Edits to a minibinder against a DUF4402 domain-containing protein

The target is a DUF4402 domain-containing protein from unclassified Gemmatimonadota.

Target sequence: MSRPRLVAVLLLGLLVPRPGLSQGVGGSVGIDANVIGPVLTITTLSNLNFGSVPKGVATTVQPTAAGAGAWQIQGSKNANVTITFVLPALLTNIQALPGSTMPVSFGATSARWNRATNNVAGATAFDPSGGTTGKLGPPANPYIYLWIGGTVTPAATAKPGVYTGTIIVTIAYL

Starting binder sequence: SEEVIENSKAFLAQLYNNPDLPFSEEDKEKRGRKFLALAMKFFAGDPELLKLLEELSEEYEEFVEERRRERRRRQQ

Modelled complex:
Amino acid sequence: MSRPRLVAVLLLGLLVPRPGLSQGVGGSVGIDANVIGPVLTITTLSNLNFGSVPKGVATTVQPTAAGAGAWQIQGSKNANVTITFVLPALLTNIQALPGSTMPVSFGATSARWNRATNNVAGATAFDPSGGTTGKLGPPANPYIYLWIGGTVTPAATAKPGVYTGTIIVTIAYL
Amino acid sequence: SEEVIENSKAFLAQLYNNPDLPFSEEDKEKRGRKFLALAMKFFAGDPELLKLLEELSEEYEEFVEERRRERRRRQQ
């Protein structure tokens, strides 16, 4: 005896997205850090997150903004270090369609660093593409805090979805 | 002075000898060069140390080229 099939008619209101209402795309950049050198620890405090980004509109996250990527670096008190990055040129849609990308760029003041304290407003701006030198805090606060912003430039035809990329930070003693 | 050269050599050694680092050979080359450029800029006011860093940079480039030759030989 075959079981009777219950056909449930689910009336799902299919809203066709209007071009003006569905023009935004989401963008975020994940942050991976690789520690090189003895007695150094890098902790990711936040990912660089552009939030919802309108198609065809360049969107900038300043290094001072809530969406900025951030790290805490702990190491030898008062030591000088180099801070360098590998920066992505593109964010990629996580639905993994070939060619579904969005440009990301970093400007002359897109990064900031601060000795000892988590104070982005007082931090020193620098161009992350060139890197910089920094100084770890004194014994009570043997830290560097590091922030990064950037700009994404989605095409007017950008496919909706989450776009990701990776920033690699390298810290080395001088 | 001696500490800076020792730290610089240690960084370059870790870059190539730490198997947990997910860097391509090209990435390692770029990172080593960027590190040395920043170090030489930071110590530009110390002529003796700058000379030692420039010598280390030359040694590093020779090391990079020897690794490139070794990879080419393995392809034959």

All structures and binding outcomes here come from computed models of the complex, and none is measured.

Problem: What does N7F, in the binder's first helix, do to the starting baseline?

Solution: Predicted binding is far weaker. N7 rests against target Y173 and L174 and hydrogen-bonds to the L174 backbone. With F7, the binder cannot be placed reliably. Phenylalanine is bulkier and cannot make that bond, and either difference may matter.

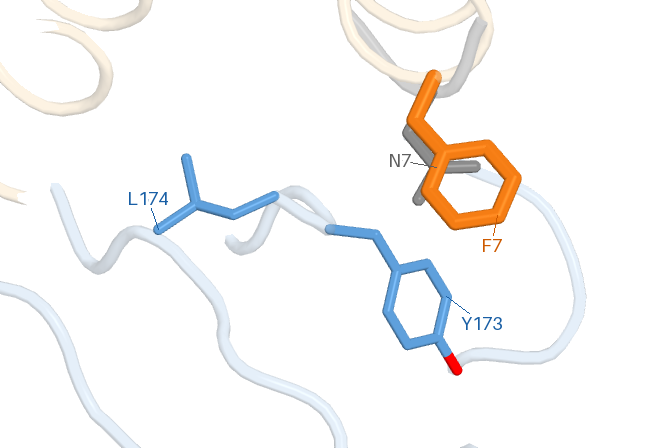
N7F beside target Y173 and L174, with the old side chain gray, the new one orange and target residues blue. Throughout, dashed lines are the polar contacts of just the one model drawn; the text counts only contacts that most of the models share.

Problem: How does A39W, in the binder's second helix, fare?

Solution: The candidate ranks far lower. A39 only grazes target L174, and W39 leaves the binding arrangement uncertain, which suggests too little room for a large ring system.

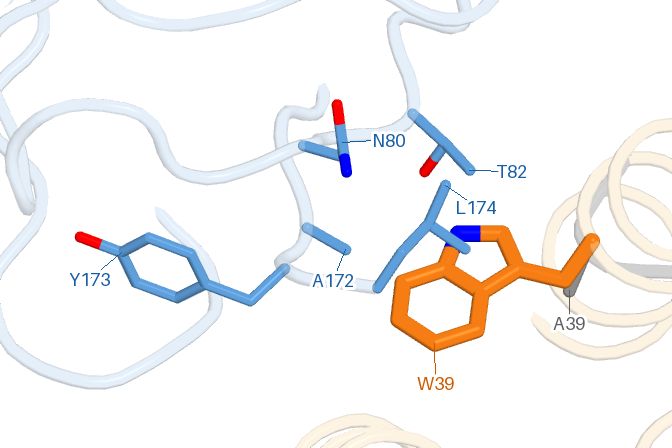
A39W laid onto the baseline pose, near target N80, T82 and L174.

Problem: What follows from F35T, also in the second helix?

Solution: This edit is computed to be strongly unfavorable. F35 lies against target T82, A172 and L174, whereas the T35 candidate has no dependable pose. Threonine is probably too short to cover this surface.

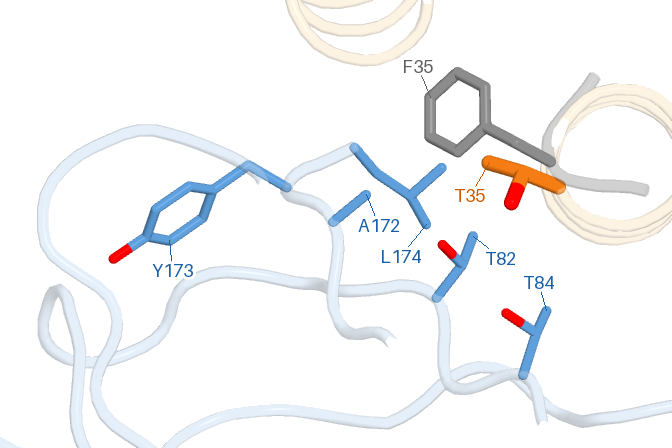
F35T with target T82, A172 and L174.

Problem: How does F35H compare with the baseline?

Solution: It ranks higher and becomes the baseline. H35 gives up the contacts with target A172 and L174 but stays against T82 and adds a hydrogen bond to it. Elsewhere, binder R31 gains target F85, and binder K34 loses target T84. A compact polar ring may suit the threonine hydroxyl while still filling space.

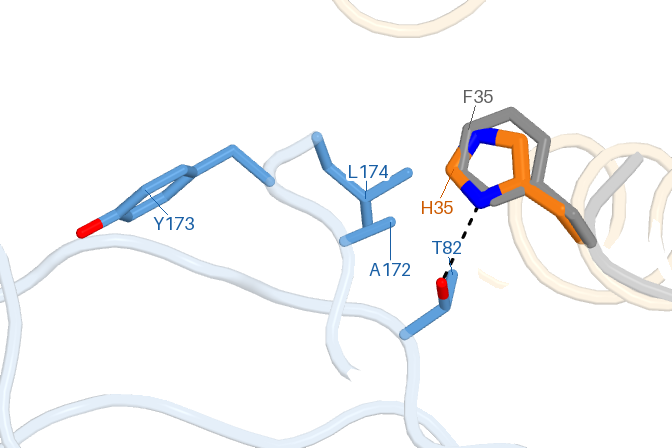
F35H near target T82, A172 and L174, with the old binder laid onto the new pose.

Problem: What is the effect of F43Y, farther along the second helix?

Solution: Predicted binding is stronger, and the edit is carried forward. Both rings contact target L174, and binder L21 now reaches target N34. The added hydroxyl shows no hydrogen bond to the target, so the local contacts do not explain the gain.

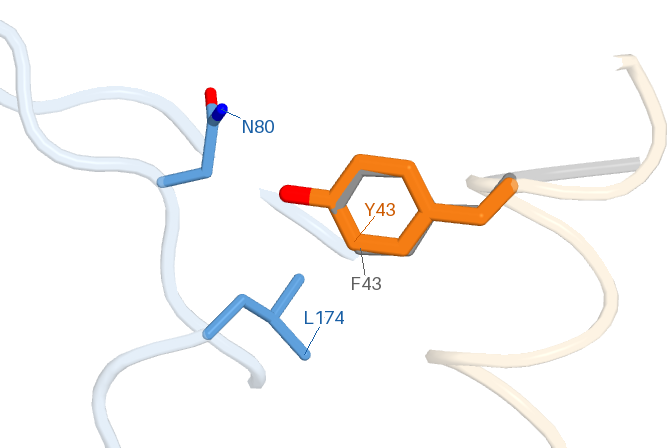
F43Y beside target N80 and L174.

Problem: What happens with F42K at the neighboring position?

Solution: The candidate ranks much lower. F42 spans target N80, T133 and L174, and with lysine no trustworthy complex emerges. A flexible, charged chain seems a poor substitute for a flat, nonpolar face.

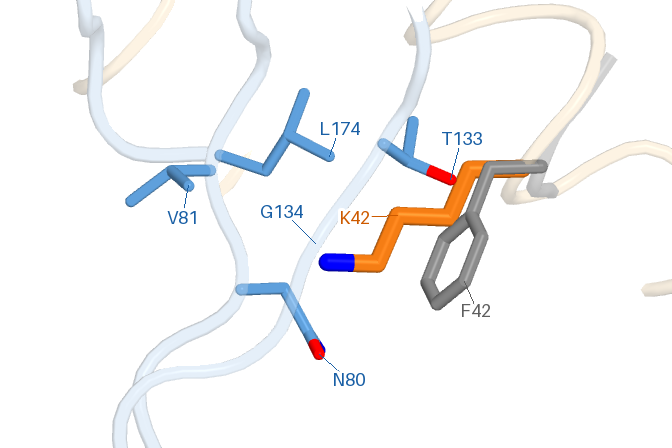
F42K laid onto the baseline pose, near target N80, T133 and L174.

Problem: Where does L38Y, in the second helix, rank?

Solution: It ranks far lower than the baseline. L38 sits against target T82, G131 and T132. Y38 contacts T82, T132 and T133 and hydrogen-bonds to the backbone of G130, G131 and T132. However, binder Q14 loses its bond to the target G37 backbone, and binder F23 and R31 lose target I168 and V86, respectively. Accommodating the ring may cost more elsewhere than the new bonds repay.

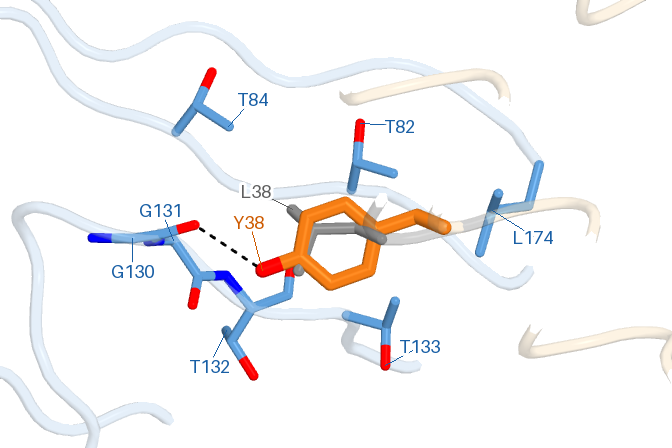
L38Y with target T82 and G130 through T133.

Problem: What about L38F, a ring without the hydroxyl?

Solution: Predicted binding is much weaker. F38 keeps leucine's partners and adds target T133, but binder Q14 and R31 lose their respective hydrogen bonds to the target backbone at G37 and I168. Taken with tyrosine, this points to the ring's size or shape as the difficulty.

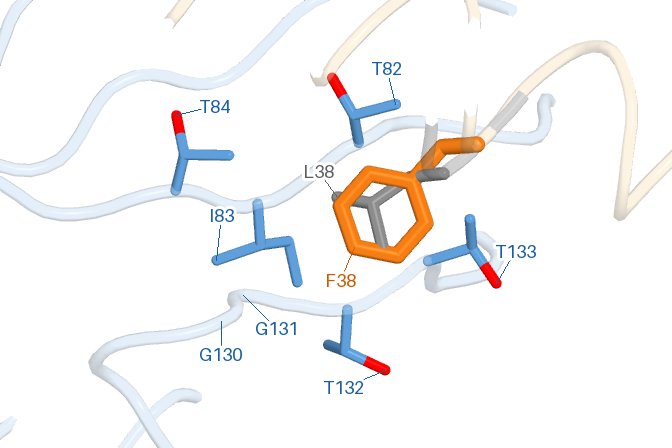
L38F with target T82, G131, T132 and T133.

Problem: How does L38M, with its unbranched side chain, fare?

Solution: It is computed to be unfavorable, though less so than the rings. M38 adds target T84 to leucine's contacts, and binder K34 gains a bond to the target G130 backbone. The same Q14 and R31 bonds disappear, as does R31's contact with target V86. Leucine's shorter, branched shape may let the rest of the binder sit better.

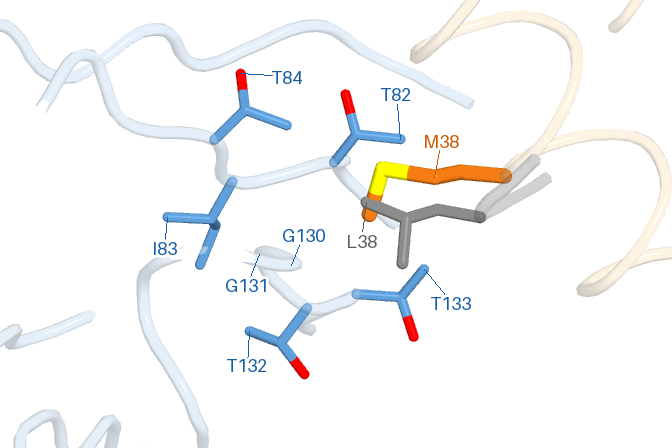
L38M with target T82, T84, G131 and T132.

Problem: What does D27E, early in the second helix, do?

Solution: The edit is computed to be favorable and joins the baseline. Both acids contact target V86. Binder R31 exchanges its hydrogen bonds to target T170 and the I168 backbone for one to the F85 backbone. Glutamate's extra methylene may fit the valine better, though the R31 rearrangement could also contribute.

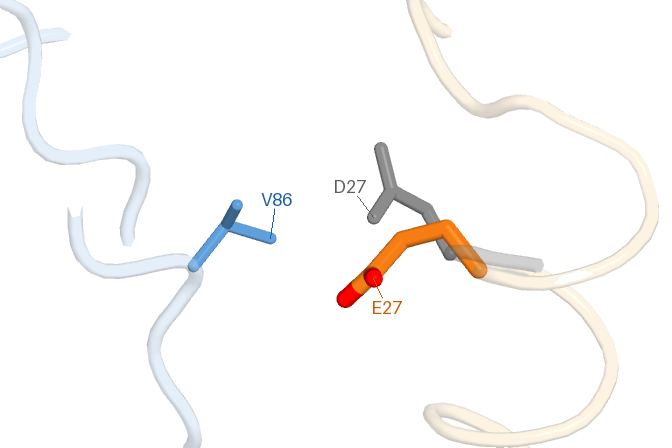
D27E beside target V86.

Problem: With E27 now in the binder, how does F42K fare?

Solution: Once again, predicted binding is far weaker. In this baseline F42 touches target N80 and T133, and lysine again leaves the pose uncertain. The preference for phenylalanine holds in both backgrounds.

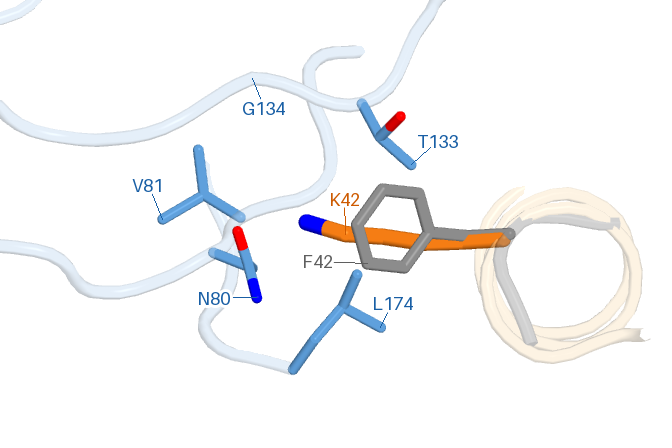
F42K overlaid on the baseline pose, with target N80, T133 and L174.

Problem: What comes of K34G, within the second helix?

Solution: This candidate ranks lower. K34 hydrogen-bonds to the backbone of target S129, while G34 merely brushes target T84. Binder F23 gains contact with target N34. The lost bond, or glycine's tendency to loosen helices, could account for the decline.

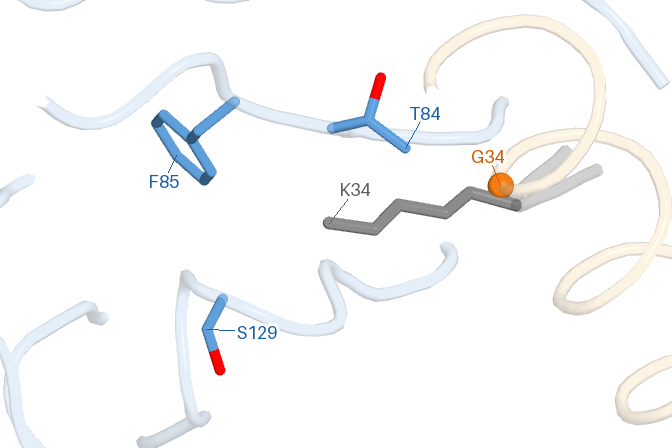
K34G with target T84, F85 and S129.

Problem: How does R31V, one turn earlier, affect the design?

Solution: Predicted binding is stronger, making this the new baseline. R31 bonds to the target F85 backbone and lies against V86, whereas V31 only skims T84, V86 and T170. The binder shifts, with its F42 regaining target L174 and its L21 leaving target N34. Removing a long, charged chain may allow better seating, since valine's own contacts explain little.

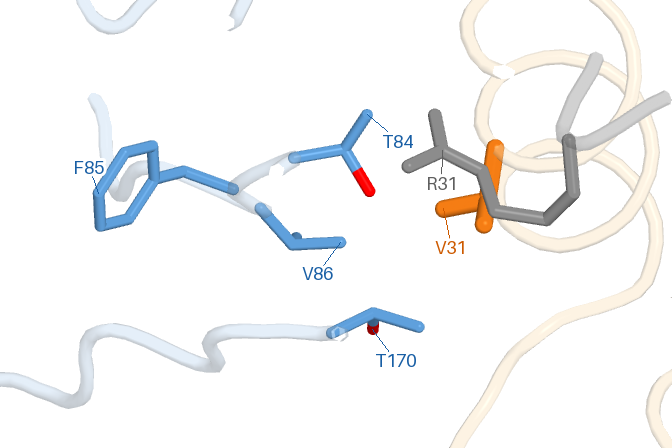
R31V with target T84, F85, V86 and T170.

Problem: What is the effect of Y16F, in the first helix?

Solution: The ranking is essentially unchanged, and the baseline keeps Y16. Neither side chain touches the target consistently, so the hydroxyl probably matters little to the interface.

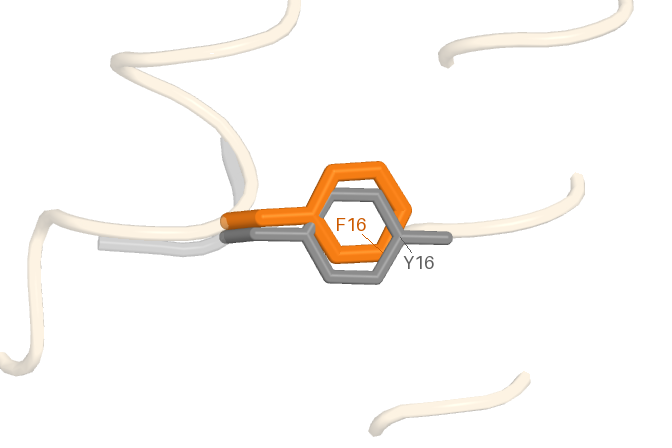
Y16F, with no target residue close enough to draw.

Problem: How does A39L, in the second helix, compare with the baseline?

Solution: It is computed to be strongly unfavorable. A39 lightly touches target T82 and L174. L39 presses against L174, and the pose moves. Binder L21 regains target N34, but binder V4 loses target L174, and binder N7 loses its packing against Y173 and L174. As with tryptophan, extra bulk appears to crowd this site.

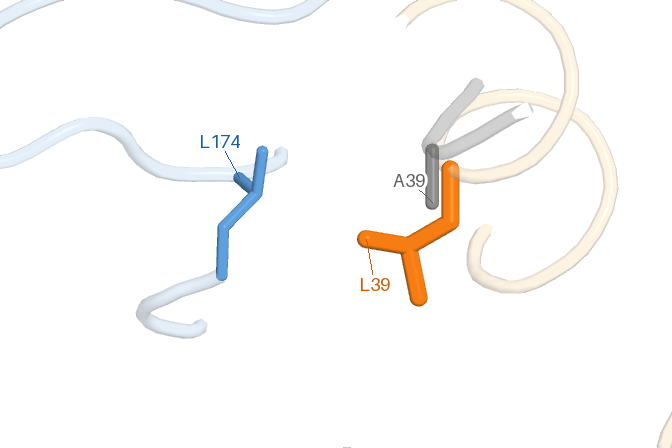
A39L beside target L174.

Problem: What does F23W, in the loop between the binder's helices, do?

Solution: Predicted binding is weaker. F23 contacts target V86 and I168. W23 keeps I168, leaves V86 and reaches N34 and T170 as the binder shifts. The larger ring may force a less suitable position.

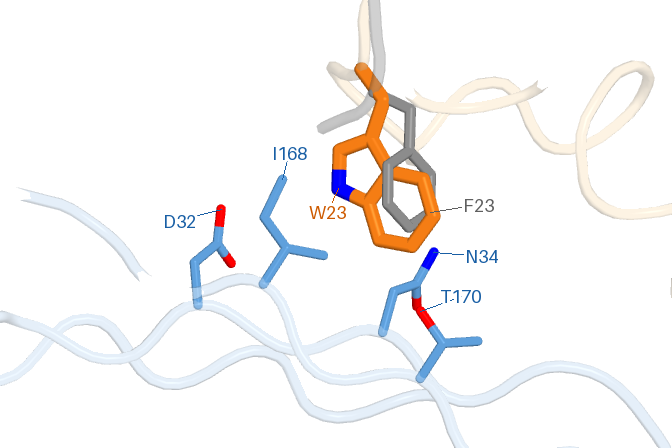
F23W near target N34, I168 and T170, with the old binder laid onto the new pose.

Problem: Where does H35Y, in the second helix, rank?

Solution: It ranks lower. Y35 contacts target T82, A172 and L174, as phenylalanine does, and bonds to the Y173 backbone, but it lacks histidine's hydrogen bond to T82. That bond, or the smaller ring, seems more valuable than wider contact.

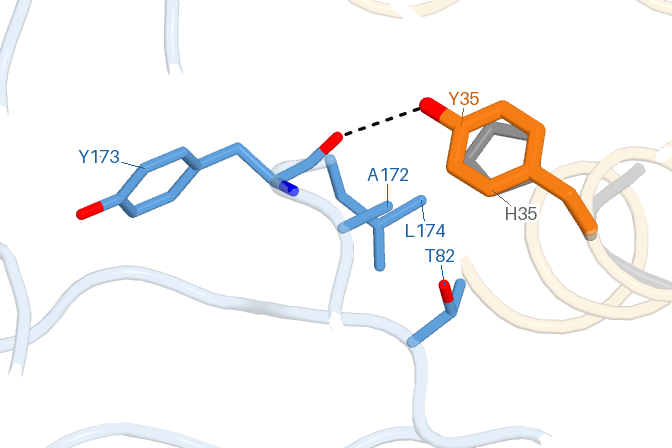
H35Y with target T82, A172, Y173 and L174.

The highest-ranked design carries D27E+R31V+F35H+F43Y. Its modelled interface is confident, and its predicted binding is far stronger than that of the start.

Final binder sequence: SEEVIENSKAFLAQLYNNPDLPFSEEEKEKVGRKHLALAMKFYAGDPELLKLLEELSEEYEEFVEERRRERRRRQQ

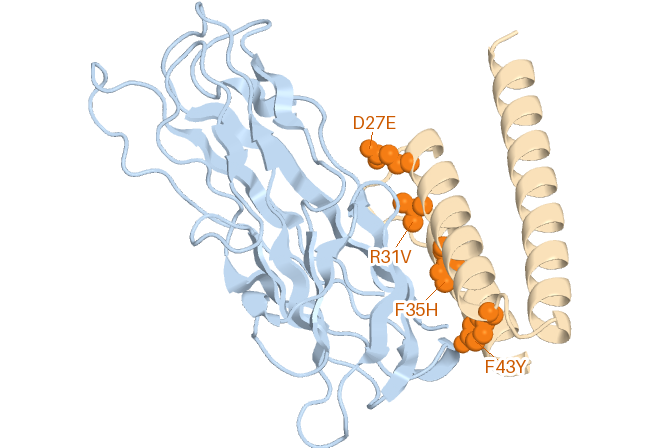
The final complex, with the target pale blue, the binder pale orange and the side chains of D27E+R31V+F35H+F43Y as orange spheres.

The predictions favor a binder that surrounds target L174 with nonpolar V4, aromatic F42 and Y43, and an N7 amide that bonds to the target backbone. Against target T82, they favor a compact polar ring at binder position 35 and leucine at 38. Binder F11 covers target T170 and A172, binder F23 and E27 meet target V86, and binder K34 bonds to the target S129 backbone. Smaller side chains are preferred at binder positions 31 and 39, namely valine and alanine.

The predictions disfavor rings at binder positions 7 and 38, methionine at 38, added bulk at 23 and 39, glycine at 34, threonine or tyrosine in place of H35, and lysine at 42. Extra contacts at one position can accompany losses elsewhere, so the modelled fit of the whole binder is the better guide.